The surface that this binder covered on the Legionella transcriptional repressor SdpR was a largely hydrophobic face, formed by helices and an adjoining stretch of loop and bordered by charged and polar side chains. The binder was a 66-residue miniprotein with four strands and one helix.

Target sequence: MDIKNSLKIFDTLSQETRLRVFRLLVQAGPEGLPAGAIGDELGILHNTLSFHLSHLSNAGIVTSYRQGRYVFYSANFELMRDFIAFMVQDCCSKQQVQIQQPGIRDCLVIELTDCCNSKKE

Starting binder sequence: SEFIYIGRSRLGNIVLILIIRRDGDYYILDVYFYRRRNGRLELIFSLSFRMTEEQARELLVIIRSQ

The two are predicted to dock like this:
């Protein structure tokens, strides 16, 4: 994983339909969903959905397989894991972050976050 | 039993918050993507992955080994 591939992932997900499709597949888990179920859930016409699934597949963000007459799509967890790891690789630079998001649960700050203090904004 | 990771991304103004929490026999990874603007964080989007215990352990090893 590098910066170029990371920007490709962001670019691919920066479209409303593709983001909605990807979030649904993430929620569905590793077994994924057939294209028909994705279209029905999101109210997306078959041809429009196929276009966006191709974009997601070309970026490696989803994977697919055929089972009988159905094509199943699932989120590529290993790619997203590697993307997240790359994005936070220099966390020990220590960054103080002010977060203004309602609904974040009060949680213990654990050893993973202690290395992420940054002196710069 | 929740783990919170707050880190500056390699993409400059993007900030990630990772929350790893247990949900029965599974783990949930919540990823929040924020853009930093004028000293404030604006949520761009979030993802929630359901993980096996093995997948959660692999993620923690990768993150901590950096």

Nothing described here was measured: the structures and the changes in affinity were all computed predictions. In each trial, changes were made to the best design so far, termed the parent, and the variant was compared with it.

Trial 1, p.Ser46Asp, gave a large predicted gain in affinity. Binder Ser46, on the fourth strand, had formed a backbone hydrogen bond with target Arg23. Aspartate kept that bond and added a salt bridge to the same arginine, a pairing of opposite charges that probably contributed to the gain. The binder also shifted, bringing its Ile14 against target Phe10, moving its Ile62 from target Arg81 to Ala85, and breaking the salt bridge between its Arg50 and target Glu31. This variant became the parent.

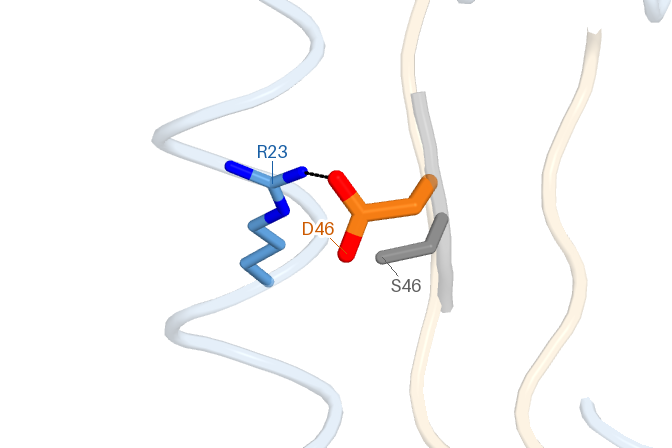
The p.Ser46Asp change beside target Arg23, with the old side chain in gray, the new one in orange and the target in blue. Here and below, any dashes link polar atoms that lie close in one sampled model; the discussion ignores those that don't recur across predictions.

In trial 2, p.Phe45Leu + p.Asp46Met, predicted affinity decreased sharply. Binder Phe45 had rested against target Phe10, Leu13, Ser14 and Leu19, and the variant could not be placed reliably. Leucine offers less surface to that patch and methionine cannot form a salt bridge with target Arg23, so either change may have been responsible.

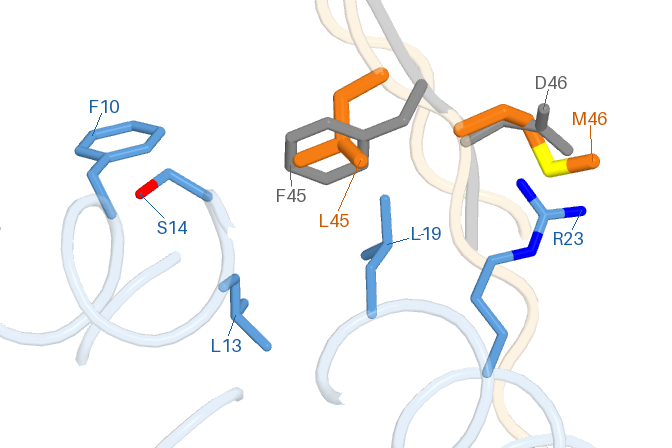
The p.Phe45Leu + p.Asp46Met changes with target Phe10, Leu13, Ser14, Leu19 and Arg23.

Trial 3 combined p.Leu11Gly + p.Leu41Arg and produced a large predicted loss. Binder Leu11 had reached from a loop to target Leu7, Phe10 and Met87, whereas binder Leu41 had no consistent partner. No dependable binding mode emerged. Glycine removes the hydrophobic side chain and loosens the backbone, a plausible cause, although it was not tested alone.

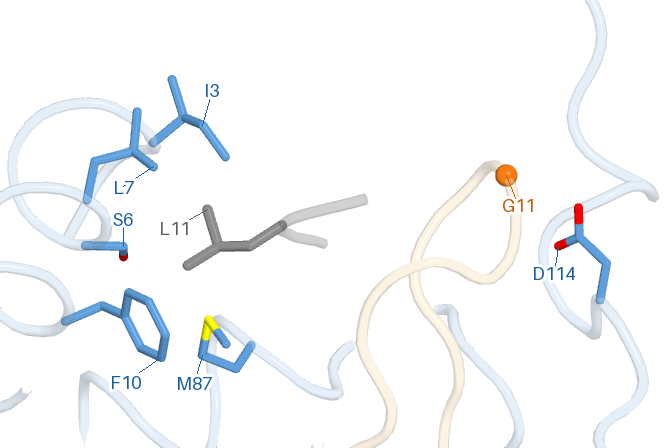
The p.Leu11Gly change, overlaid on the parent's pose, near target Leu7, Phe10 and Met87.

With p.Leu16Tyr in trial 4, predicted affinity decreased greatly. On the binder's second strand, Leu16 had contacted target Met87 and Val88. The variant's position was uncertain, but a rigid ring tipped with a hydroxyl may have been too bulky or too polar for this nonpolar site.

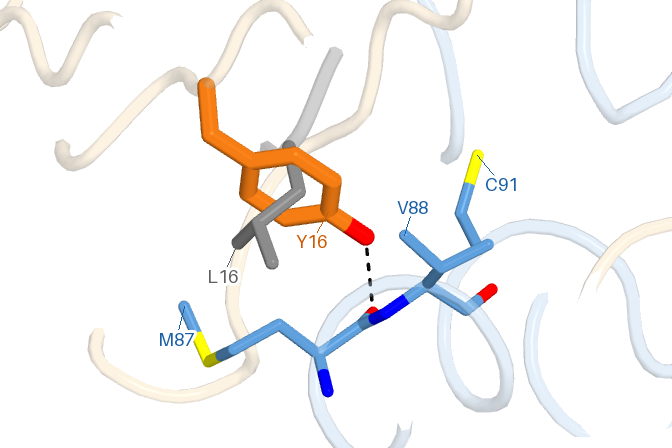
The p.Leu16Tyr change with target Met87, Val88 and Cys91.

Trial 5, p.Phe3Ile, brought a large predicted loss. Binder Phe3, on the first strand, had made no persistent contact with the target, and the variant gave no trustworthy complex. The contacts did not explain this result.

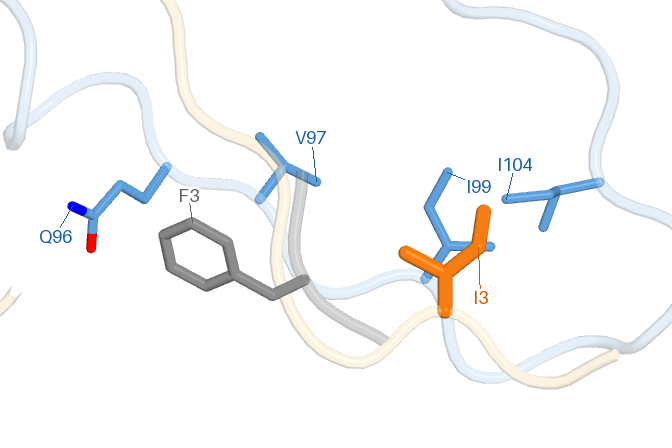
The p.Phe3Ile change, overlaid on the parent's pose, with target Gln96, Val97, Ile99 and Ile104.

In trial 6, p.Phe49Leu + p.Arg64Tyr, predicted affinity increased. On the binder's fourth strand, Phe49 had touched target Phe22, Val26, Phe77 and Met80, of which leucine retained only Phe22. In the binder's helix, Arg64 had lacked a stable partner, and tyrosine just grazed target Gln96. Binder Leu11 gained target Ser6, while binder Tyr5 and Leu16 lost target Cys91 and Val88, respectively. These contacts offered no clear reason for the gain, and neither change could be credited alone. Both were carried forward with Asp46.

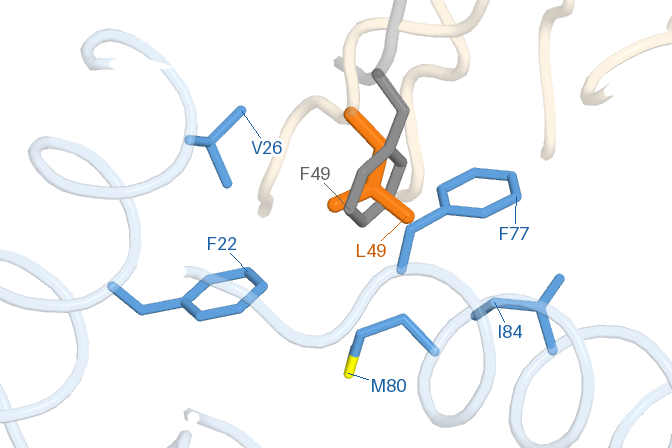
The p.Phe49Leu change among target Phe22, Val26, Phe77, Met80 and Ile84.

Trial 7 introduced p.Tyr5Leu + p.Leu49Val, and a large predicted loss followed. Binder Tyr5, on the first strand, had lain against target Val88 and Cys92, and binder Leu49 against target Phe22. The variant could not be docked with confidence. Both replacements are shorter and may have failed to reach these partners.

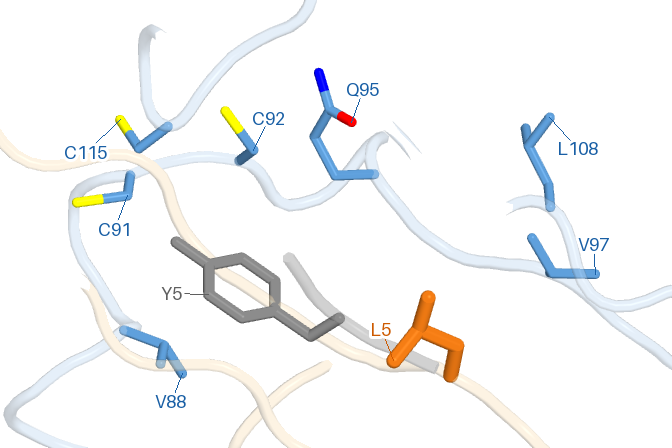
The p.Tyr5Leu change, overlaid on the parent's pose, near target Val88, Cys91 and Cys92.

For p.Glu2Trp, in trial 8, predicted affinity decreased steeply. Binder Glu2, on the first strand, had no steady partner in the parent, and the variant had no well-defined placement. No lost contact could therefore account for the outcome.

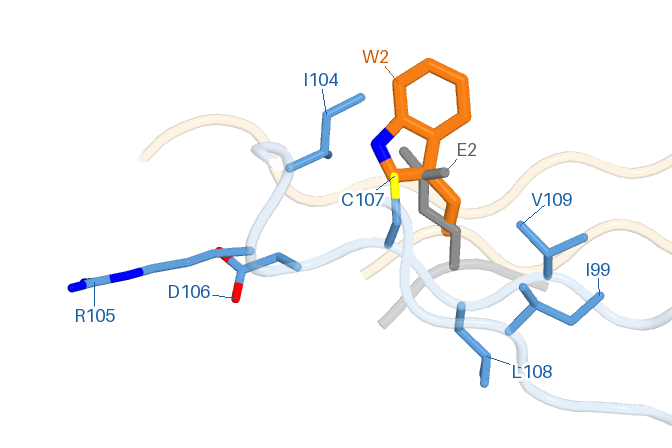
The p.Glu2Trp change near target Ile99, Ile104, Arg105 and Cys107.

Trial 9 placed p.Glu2Phe at the same position, again with a large predicted loss and no reliable complex. The similar behaviour of the two aromatic residues suggested that this end of the binder needed a charged or polar side chain, or could not accommodate a ring, though the contacts established neither.

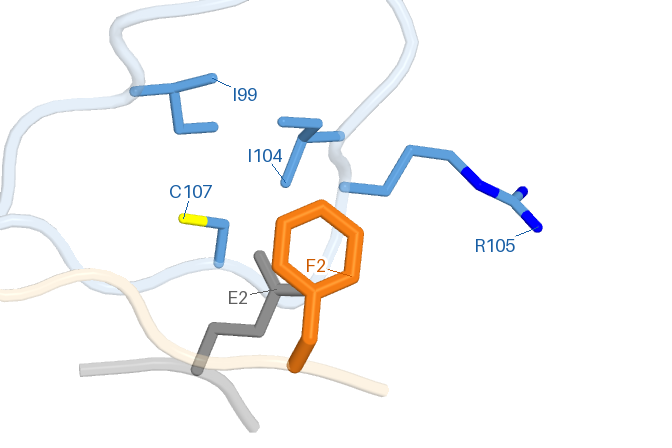
The p.Glu2Phe change with target Ile99, Ile104, Arg105 and Cys107.

In trial 10, p.Gln66Tyr led to a large predicted loss. The binder's terminal glutamine had leaned on target Gln89, and tyrosine kept this contact while adding a hydrogen bond. However, the binder moved. Its Arg10 lost both its packing against target Phe86 and its main-chain hydrogen bond with target Met87, and its Leu11 left target Ser6. Disturbing this loop apparently outweighed the new bond.

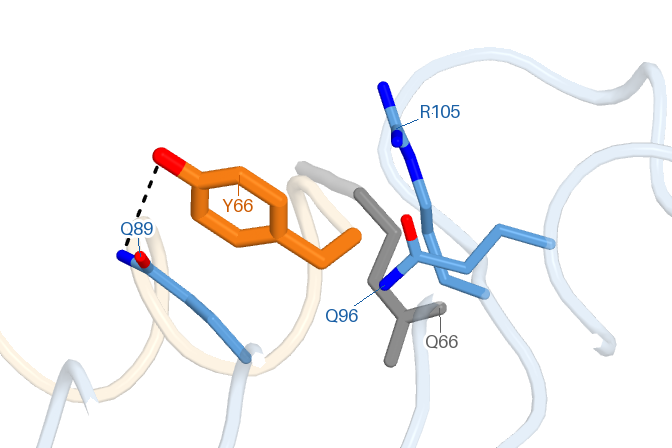
The p.Gln66Tyr change, with the parent overlaid on the new pose, beside target Gln89, Gln96 and Arg105.

Trial 11, p.Ile44Lys + p.Leu47Phe, decreased predicted affinity substantially. On the binder's fourth strand, lysine still touched target Phe10, as isoleucine had, and phenylalanine extended the contact with target Phe22 to Met80 and Ile84. The binder shifted, gaining contacts with target Met87, Val88 and Gln89, but its Tyr5, Ser9 and Arg10 lost their packing against target Cys92, Met87 and Phe86, respectively. A charge beside a hydrophobic patch, or displacement by the larger ring, could have caused the loss.

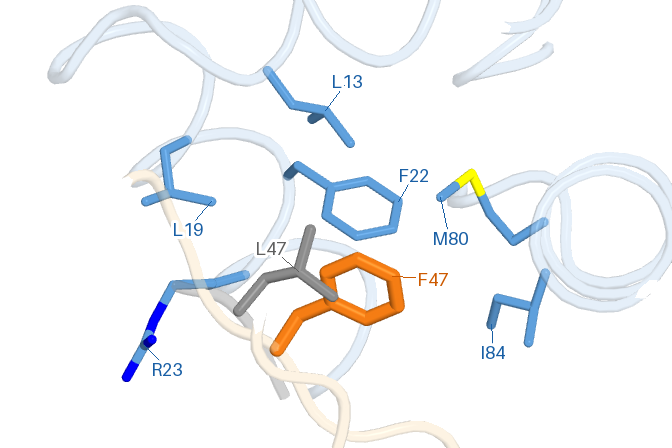
The p.Leu47Phe change near target Phe22, Met80 and Ile84.

The pair p.Leu41Thr + p.Asp46Val in trial 12 gave a large predicted loss. Binder Leu41 had no regular contact to lose, whereas valine removed the charge that paired binder Asp46 with target Arg23. The variant's orientation remained unresolved. The result agreed with trials 1 and 2, although an effect of threonine could not be excluded.

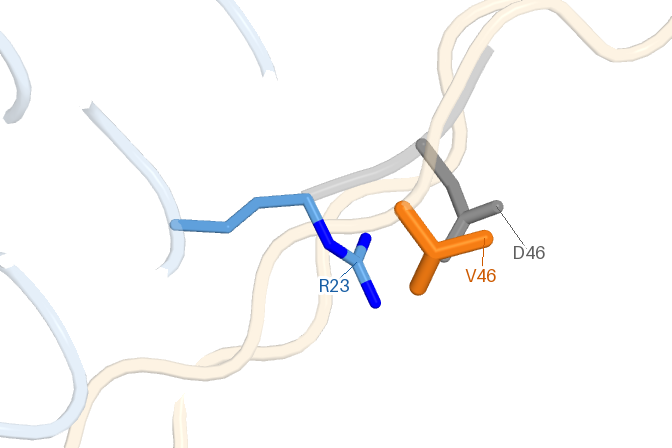
The p.Asp46Val change beside target Arg23.

Trial 13 tested p.Phe33Ile, and predicted affinity decreased sharply. From the binder's third strand, Phe33 had met target Phe10 and Phe83, forming an aromatic cluster. The variant yielded no credible complex, perhaps because the shorter, branched isoleucine could not span both rings.

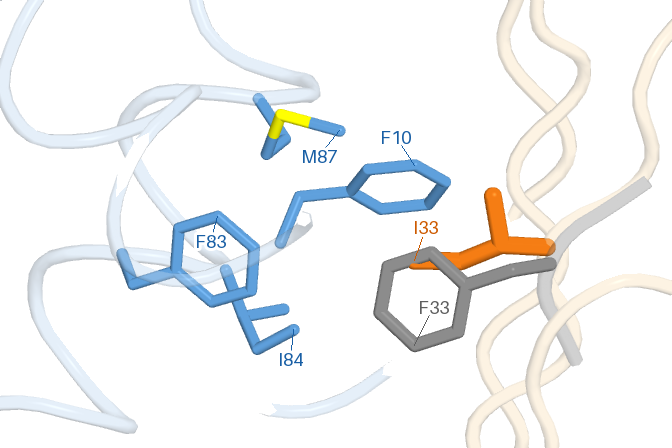
The p.Phe33Ile change, overlaid on the parent's pose, with target Phe10, Phe83, Ile84 and Met87.

In trial 14, p.Leu11Val produced a large predicted loss. Binder Leu11 had nestled among target Ser6, Leu7, Phe10 and Met87, and the valine variant could not be positioned securely. Valine is hydrophobic but shorter, which suggested that reach mattered here, consistent with the glycine variant of trial 3.

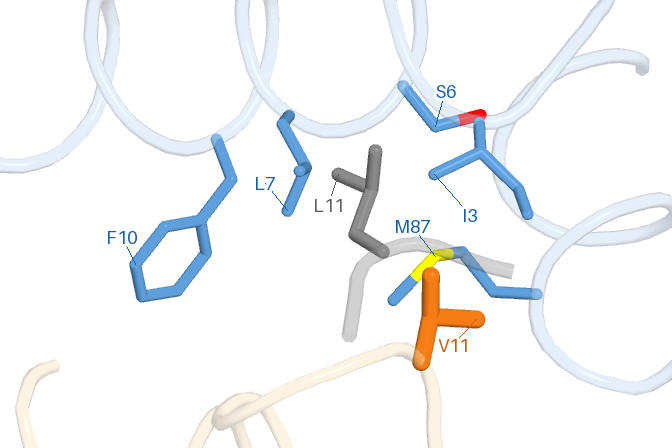
The p.Leu11Val change with target Ile3, Ser6, Leu7, Phe10 and Met87.

With p.Ile62Ala in trial 15, predicted affinity increased. In the binder's helix, Ile62 had pressed against target Arg81 and Ala85, which alanine only brushed. The binder resettled, adding contacts from its Tyr5 to target Ile110, its Phe33 to target Met87 and its Leu59 to target Ile84. The smaller side chain, which also suits a helix, may have let the surrounding residues fit more closely. Ala62 was carried into the new parent.

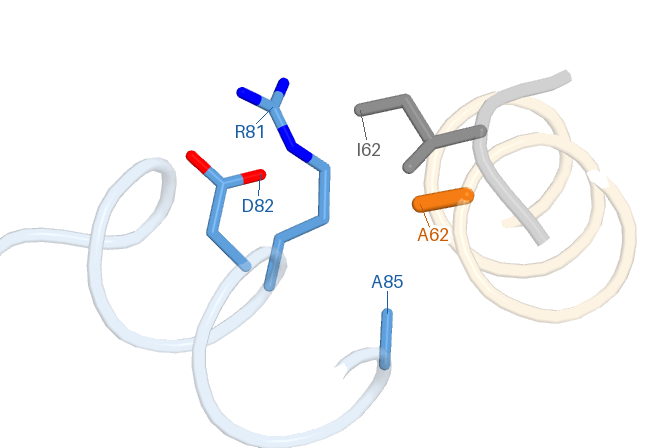
The p.Ile62Ala change opposite target Arg81, Asp82 and Ala85.

Trial 16, p.Tyr5Ile, resulted in a predicted loss. Binder Tyr5 had packed against target Val88 and Ile110 and hydrogen-bonded to the backbone of target Gln89, whereas isoleucine scarcely reached Val88. As the binder moved, its Leu49 gained target Phe77, but its Leu11 and Leu59 lost target Ser6 and Ile84, respectively. Tyrosine's combination of a broad ring and a polar tip probably suited this target loop better.

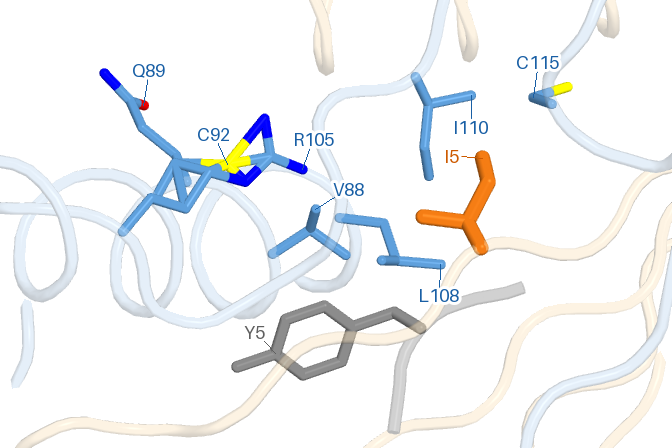
The p.Tyr5Ile change near target Val88, Gln89 and Ile110.

In trial 17, p.Arg36Ala left predicted affinity essentially unchanged. Neither side chain at this position on the binder's third strand engaged the target consistently. The binder shifted and its Arg10 lost packing against target Met87, at no evident cost. The parent was retained.

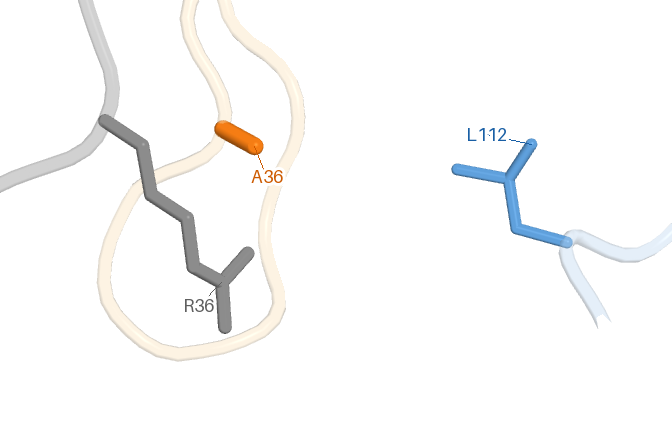
The p.Arg36Ala change with target Leu112.

Trial 18 combined p.Tyr5Ile + p.Tyr64Arg, and predicted affinity decreased. Binder Ile5 lost the tyrosine's packing and hydrogen bond and only skimmed target Ile110 and Leu112. Binder Tyr64 had rested on target Val97, while arginine made a glancing contact with target Ile99. In the shifted complex, binder Phe3 and Leu49 gained target Leu108 and Phe77, respectively, but binder Arg10 and Phe33 lost packing with target Met87, and binder Leu11 with target Ser6. Because p.Tyr5Ile alone had also given a loss, the contribution of position 64 remained unclear.

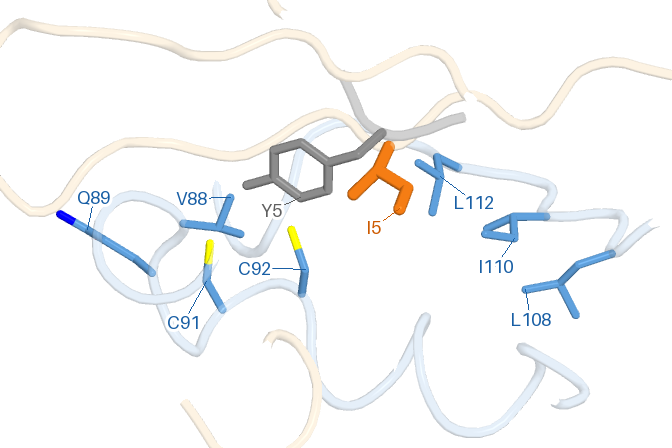
The p.Tyr5Ile change near target Val88, Gln89, Ile110 and Leu112.

The best design overall was that of trial 15, which carried p.Ser46Asp + p.Phe49Leu + p.Ile62Ala + p.Arg64Tyr and showed a large predicted gain over the starting binder.

Final binder sequence: SEFIYIGRSRLGNIVLILIIRRDGDYYILDVYFYRRRNGRLELIFDLSLRMTEEQARELLVAIYSQ

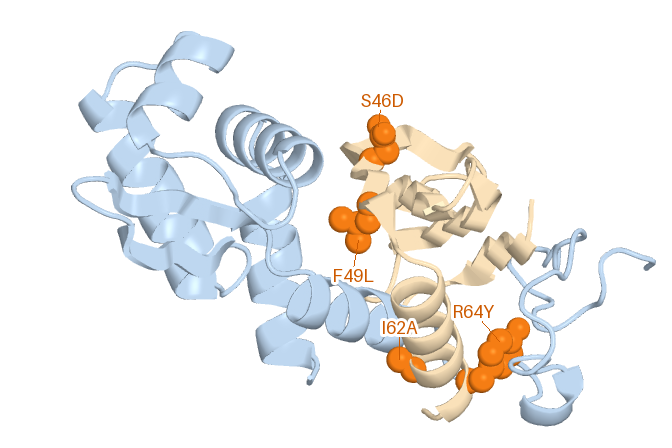
The whole final complex, with the target in pale blue, the binder in pale orange and the side chains that differ from the start as orange spheres.

Taken together, the predictions favored a closely fitted hydrophobic interface with specific polar contacts at its edges. The clearest benefit came from aspartate at binder position 46, opposite target Arg23. Around target Phe10 and Met87, the preferred binder residues were leucine at positions 11 and 16 and phenylalanine at 33 and, less certainly, 45. The target's loop was best matched by binder Tyr5, with binder Arg10 keeping its hydrogen bonds to the nearby backbone of target Phe86 and Met87. A small side chain was favored at binder position 62, while Leu49 and Tyr64 were supported only as a pair. The predictions argued against shortening binder residues 5, 11 or 33, against aromatic rings at positions 2, 16 or 66, and against replacing Phe3 with isoleucine, even though that residue had shown no steady contact with the target when it was changed.